Client: What chemical problem does this site pose? The target is a Pseudomonas adenylyltransferase/cytidyltransferase family protein, and the binder is a 94-residue minibinder.

Target sequence: MKLNYYSLSAIAHKTLKGDLGYTSGVFDLFHQGHKLYLEKCKTLCDTLIIGVDNDSLVKTNKGEDRPFETIEKRIANVVALGLADEIFIKTGSSEDIFETIRLNKYFVPKNRSIAQRRTLLLERLSIEAIVLPYTEGISITLISQLDS

Starting binder: SLELLPDNDFLLITVEPGGQTLRFIVFRRDGKLTVYVVLGQKVVRHVPAKDPKDAEEIIEQAVAIFEDAKDKSLEERREALAAFFEALAEESDD

The two are predicted to dock like this:
């Protein structure tokens, strides 16, 4: 039986191997688009670290009616994929992660912009920002019918 | 240990009985523990636990049930885990 504690501090004290990739998200109402995005992230790094926004951070960023699922359920769905080498509950901005963990790559879904301050920080820390495709939570059947 | 688990945090427990990966996630929120069981790429069920010892006993029993069903299909094993957790949830007077 392998016991793993997951926090930003615990991850920072581990010896992690190879290229370290990081991505974060809400991962609310987990769907095929989240899976495909995270699968792509994993192919582009040796160690994938995933931050999942806690409930209060989501409410601050997206409004009081979000998230639809609790942090427990959102974490459990991400864990179930088996793609995360490290996973933690994110309580602050990604800048905290950038300055705490010696990352090689930061993955961002195509539908999200990166603020100039973050871009400059990533450059200073030699973290490569990689923009990846992302499909919203539309069913695969509906997407096929639209045939775009 | 589960006793060291901070509030608003979680512990991932991975076991590989007979080479098949079975995962448990123990969350602590507002002092309350919840145990999730994950098989394959699916969360099967979850149940509250009274304290860290209860959570460990739930996990040990779930592993035993999974091992006892080693000759069954993965779906049958998933159903056995689900039935166990559902029975625990119905013990509402715990």

Consultant: A binder must satisfy backbone hydrogen-bonding groups along a target strand while covering a neighbouring helix face that is largely nonpolar but includes a glutamate. In the starting design, the binder's first strand pairs with target K2 and N4. Its other strands lie against the helix, around target E72, I75, A76, V79 and A80. All structures and binding changes here are computed predictions, with no measurement to confirm them.

Client: The first round changes L to I at binder position 4, in a loop. What happens?

Consultant: The substitution is predicted to be neutral. Leucine only grazes target Y5, whereas its isomer isoleucine rests against it. The closer contact brings no evident advantage, so the starting design remains the baseline, the best so far and the one on which the next substitution is made.

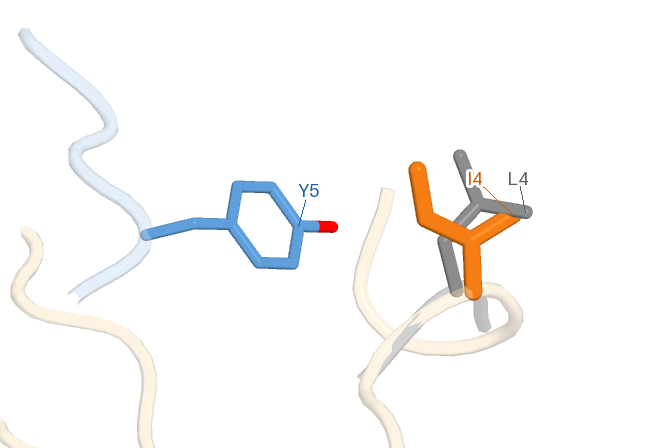
L to I at binder position 4 beside target Y5, with the old side chain gray, the new one orange and target residues blue. Only one of the repeated predictions is pictured each time, with dashes for its possible hydrogen bonds; the discussion ignores those that don't recur across predictions.

Client: What about F to S at position 27, on the second strand?

Consultant: That is predicted to be deleterious. Phenylalanine lies against target E72 and I75, and with serine no reliable binding arrangement emerges. A small polar group probably cannot replace the ring's coverage of the helix. Phenylalanine stays.

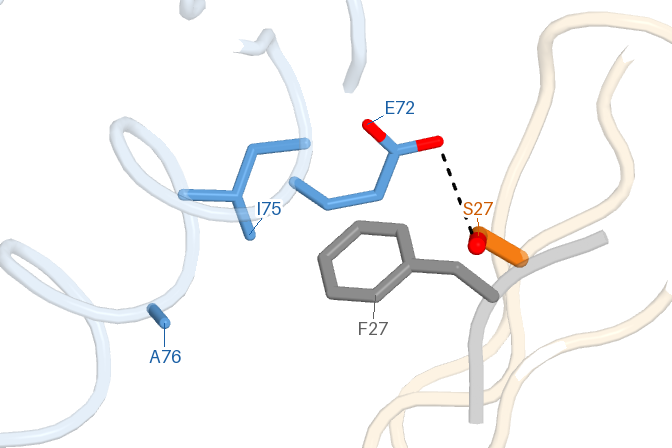
F to S at binder position 27, with target E72, I75 and A76.

Client: And I to A at position 13, on the first strand?

Consultant: It is predicted to be neutral and is not kept. Isoleucine reaches target M1 and L3, alanine only M1. Elsewhere, binder L11 loses contact with target N4, while binder Q41 meets target A80. The extra bulk at position 13 seems dispensable.

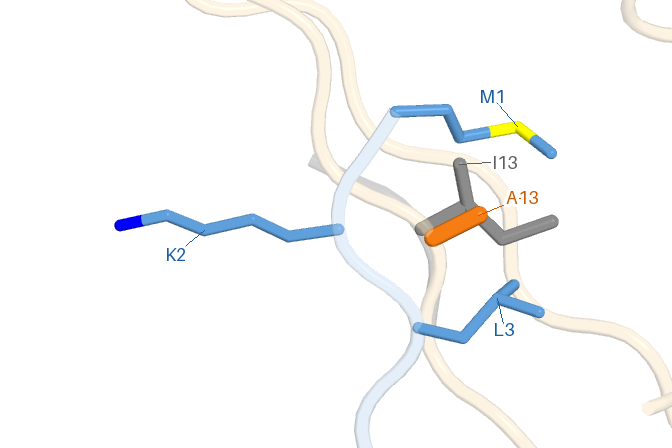
I to A at binder position 13, with target M1, K2 and L3.

Client: How does Y to T at position 36, on the third strand, fare?

Consultant: This round is also predicted to be neutral. Tyrosine leans on target E72 and A76, while threonine merely brushes A76, and binder Q41 again meets target A80. The large ring apparently contributes little overall. The baseline is unchanged.

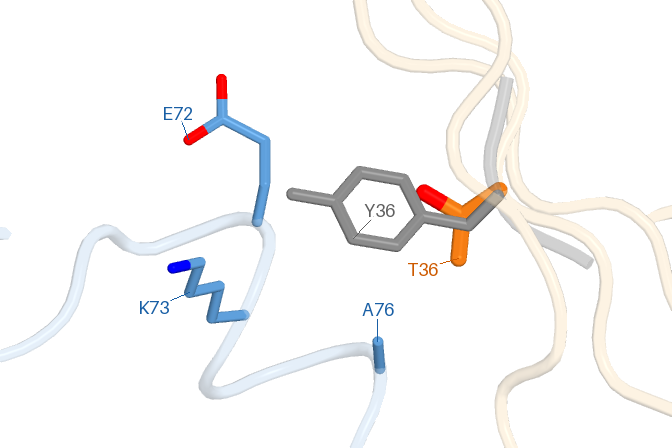
Y to T at binder position 36, with target E72, K73 and A76.

Client: What follows from F to R at position 10, on the first strand?

Consultant: It is predicted to be deleterious. Phenylalanine nestles among target Y6, I75, I87 and I89, and the arginine variant cannot be placed with confidence. Burying a charge in that hydrophobic patch is probably costly, so the substitution is dropped.

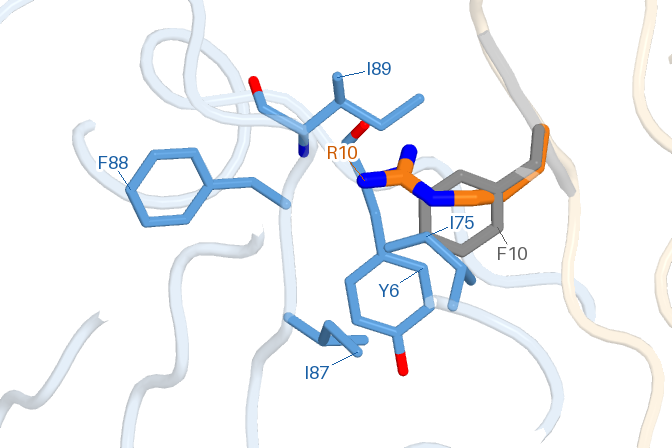
F to R at binder position 10, overlaid on the earlier design's pose, with target Y6, I75, I87, F88 and I89.

Client: And R to E at position 23, on the second strand?

Consultant: The charge reversal is predicted to be neutral. Arginine skims target V79 and G82, and glutamate skims only V79, while binder Q41 picks up target A80. In this baseline, position 23 seems too loosely engaged to matter. Arginine remains.

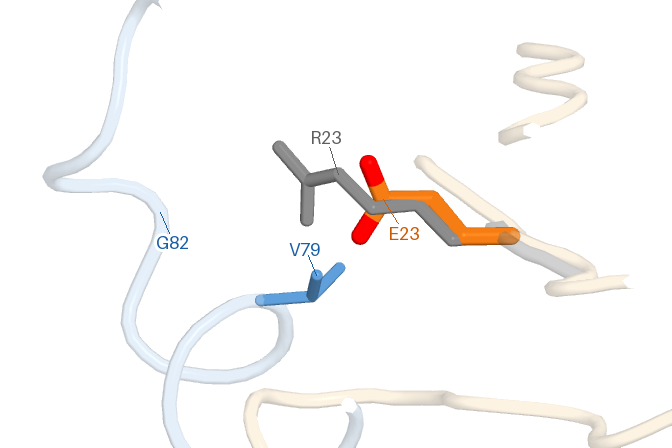
R to E at binder position 23, with target V79 and G82.

Client: What does L to E at position 12, on the first strand, do?

Consultant: It is predicted to be beneficial and becomes the baseline. Leucine contacts target Y6 and V79. Glutamate gives up V79 but keeps the Y6 packing and the backbone pairing with target N4, and adds hydrogen bonds to N4 and Y6. Binder R23 now also rests on target A80 and hydrogen-bonds to the backbone of target V79 and A80. A carboxylate suits amide and hydroxyl partners, so the gain plausibly comes from these polar links, perhaps including the arginine's.

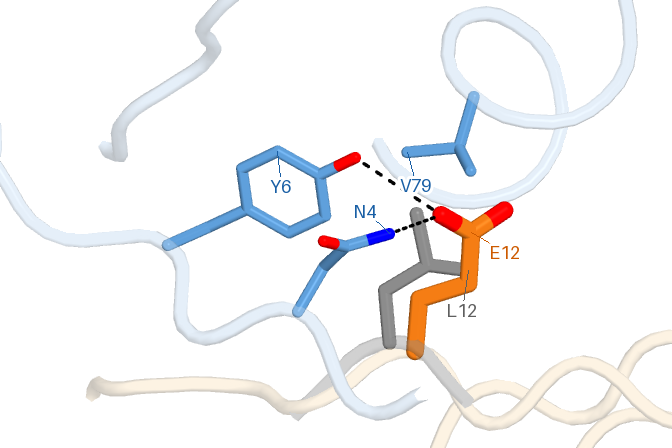
L to E at binder position 12, with target N4, Y6 and V79.

Client: How about V to I at position 38, on the third strand?

Consultant: That is predicted to be strongly beneficial, and it is carried forward. Both residues sit against target A80. Elsewhere, binder D9 gains a hydrogen bond to target S7, and binder V43 reaches target N77. The extra carbon may improve the fit against the helix, though the local contacts do not explain so large a gain.

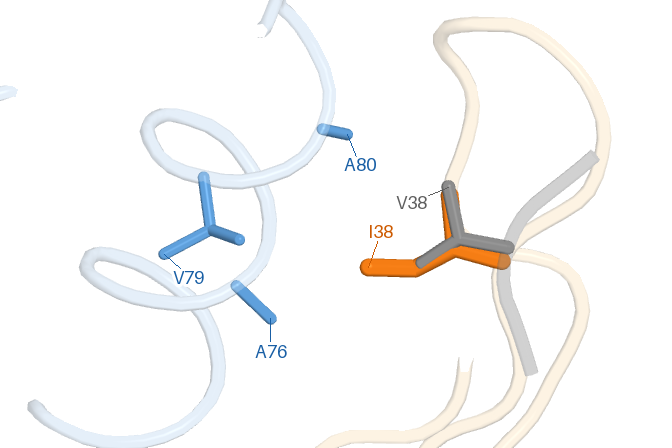
V to I at binder position 38, with target A76, V79 and A80.

Client: And Y to V at position 36?

Consultant: This substitution is predicted to be beneficial, joining binder E12 and I38 in the baseline. By now tyrosine contacts target E72, K73 and A76 and hydrogen-bonds to the K73 backbone. Valine retains only A76, so a better prediction can come with fewer contacts. Its compact, nonpolar shape may suit both the strand and the facing alanine. The similarly shaped threonine is neutral, but it is more polar and belongs to an earlier baseline.

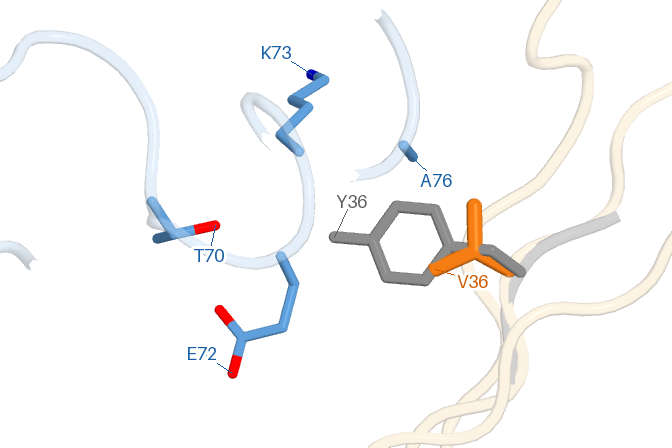
Y to V at binder position 36, with target T70, E72, K73 and A76.

Client: What happens with F to L at position 10?

Consultant: It is predicted to be strongly deleterious and is discarded. Binder F10 pairs with the backbone of target Y6 while its ring contacts target Y6, I75, I87 and I89. Leucine yields no dependable model of the complex. Taken with the arginine result, this suggests that the patch needs the ring's size and shape as well as its hydrophobicity.

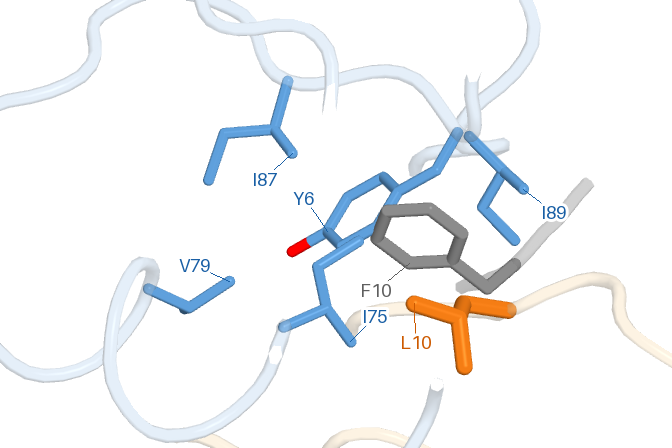
F to L at binder position 10, with target Y6, I75, V79, I87 and I89.

Client: And R to Q at position 23?

Consultant: This is predicted to be strongly deleterious, so arginine stays. It now hydrogen-bonds to the backbone of target V79 and A80, and with the shorter, uncharged glutamine the binder's placement becomes uncertain. The neutral glutamate round precedes those bonds, which suggests that a tolerant position can become important after a substitution elsewhere.

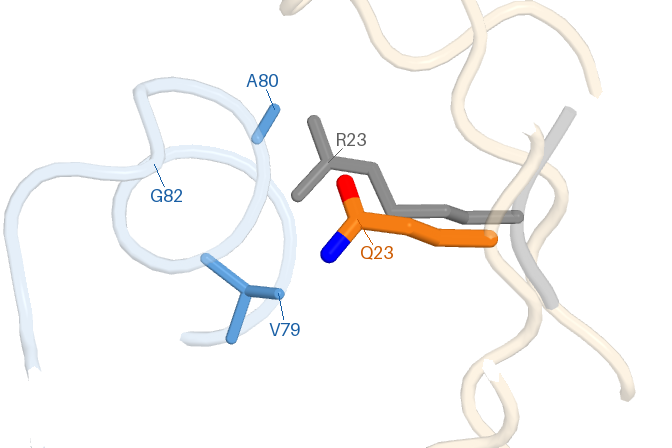
R to Q at binder position 23, with target V79, A80 and G82.

Client: What about D to M at position 9, in the loop before the first strand?

Consultant: That round is predicted to be strongly deleterious. Aspartate touches and hydrogen-bonds to target Y5 and S7, whereas the methionine variant finds no convincing fit. A largely nonpolar side chain probably cannot replace those bonds. The baseline holds.

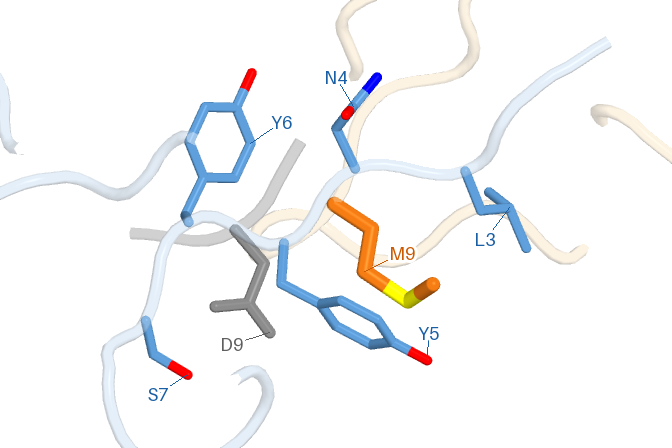
D to M at binder position 9, with target L3, N4, Y5, Y6 and S7.

Client: How does N to D at position 8, in the same loop, fare?

Consultant: It is predicted to be strongly deleterious and is not adopted. Asparagine lies against target I89, while aspartate only grazes target I89 and T91. Binder R29 loses target I71, although binder F10 gains target V79. A charge beside a nonpolar residue may be unfavorable, but these modest shifts do not fully explain the large effect.

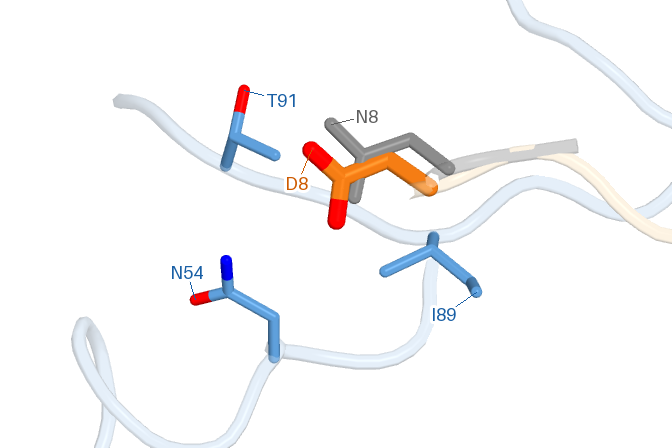
N to D at binder position 8, with target N54, I89 and T91.

Client: And Q to G at position 41, in the loop after the third strand?

Consultant: The substitution is predicted to be strongly deleterious. In this baseline, glutamine covers target A80 and hydrogen-bonds to the backbone of target L81. With glycine, the complex is poorly defined. Losing the side chain and loosening the loop could both contribute. Glutamine is retained.

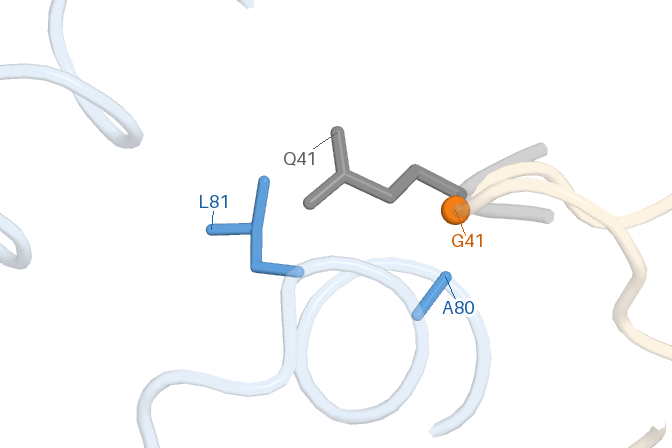
Q to G at binder position 41, with target A80 and L81.

Client: What does D to N at position 9 do?

Consultant: It too is predicted to be strongly deleterious, and aspartate stays. Asparagine is similar in size and could in principle hydrogen-bond to target Y5 and S7 as aspartate does, yet no trustworthy arrangement results. Together with methionine, this points to a need for the carboxylate, a stronger hydrogen-bond acceptor than an amide.

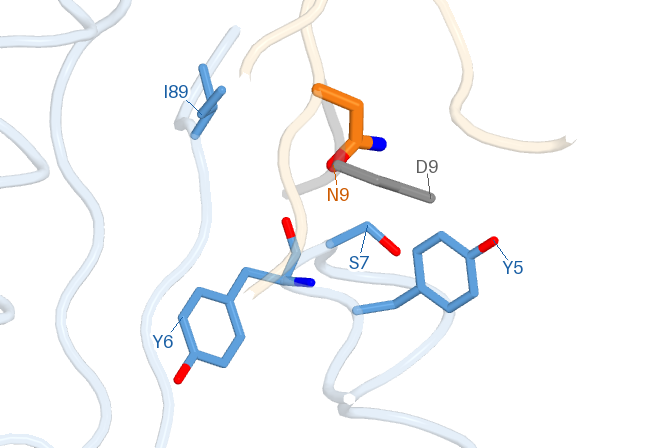
D to N at binder position 9, with target Y5, Y6, S7 and I89.

Client: How about F to M at position 27?

Consultant: That is predicted to be deleterious, leaving the baseline as it is. Methionine keeps phenylalanine's contacts with target E72 and I75, and binder F10 gains target V79. A flexible chain may cover the same partners less effectively than a rigid, flat ring.

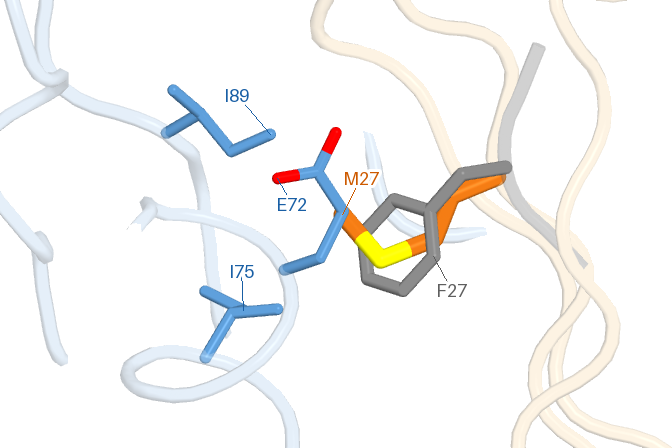
F to M at binder position 27, with target E72, I75 and I89.

Client: And F to W at position 27?

Consultant: It is predicted to be strongly deleterious and is set aside. Tryptophan keeps target E72 and I75 and adds target I71 and I89. Elsewhere, the backbone of binder S1 gains a hydrogen bond to target Y5, and binder E12 meets target V79. However, binder L5 and D9 both lose target Y5, including the aspartate's hydrogen bond. The larger ring may shift the binder at that loop's expense.

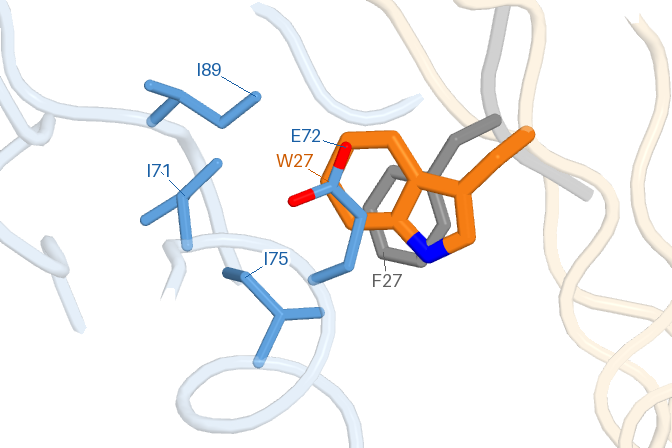
F to W at binder position 27, with target I71, E72, I75 and I89.

Client: Which design is best overall?

Consultant: The one combining L to E at position 12, V to I at position 38 and Y to V at position 36. It is predicted to bind far better than the start, and its interface is modelled with confidence.

Final binder: SLELLPDNDFLEITVEPGGQTLRFIVFRRDGKLTVVVILGQKVVRHVPAKDPKDAEEIIEQAVAIFEDAKDKSLEERREALAAFFEALAEESDD

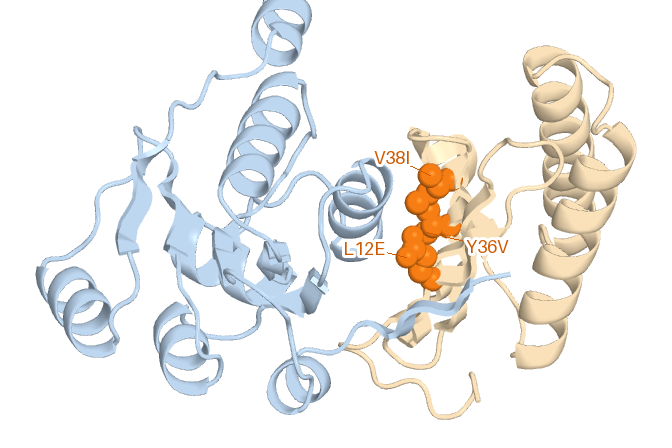
The final complex, with the target pale blue, the binder pale orange and side chains that differ from the start as orange spheres.

Client: So what does this target want from a binder?

Consultant: The predictions favor a strand that pairs with the backbone of target K2, N4 and Y6, supported by well-fitted aromatic rings. Binder F10 fills the patch formed by target Y6, I75, I87 and I89, and binder F27 covers target E72 and I75. Along the helix, they favor branched nonpolar side chains, with binder V36 on target A76 and binder I38 on target V79 and A80.

Around that packing, they favor specific polar groups: carboxylates at binder position 9, for target Y5 and S7, and position 12, for target N4 and Y6. Binder R23 and Q41 supply hydrogen bonds to the backbone at the end of the target helix.

The predictions argue against swapping either phenylalanine for the smaller, larger or charged residues tried, removing the carboxylate at binder position 9, adding one at position 8, or shortening binder R23 or Q41 once they are engaged. Binder positions 4 and 13 look more tolerant, at least in the starting design. Added contact alone is a poor guide to predicted binding.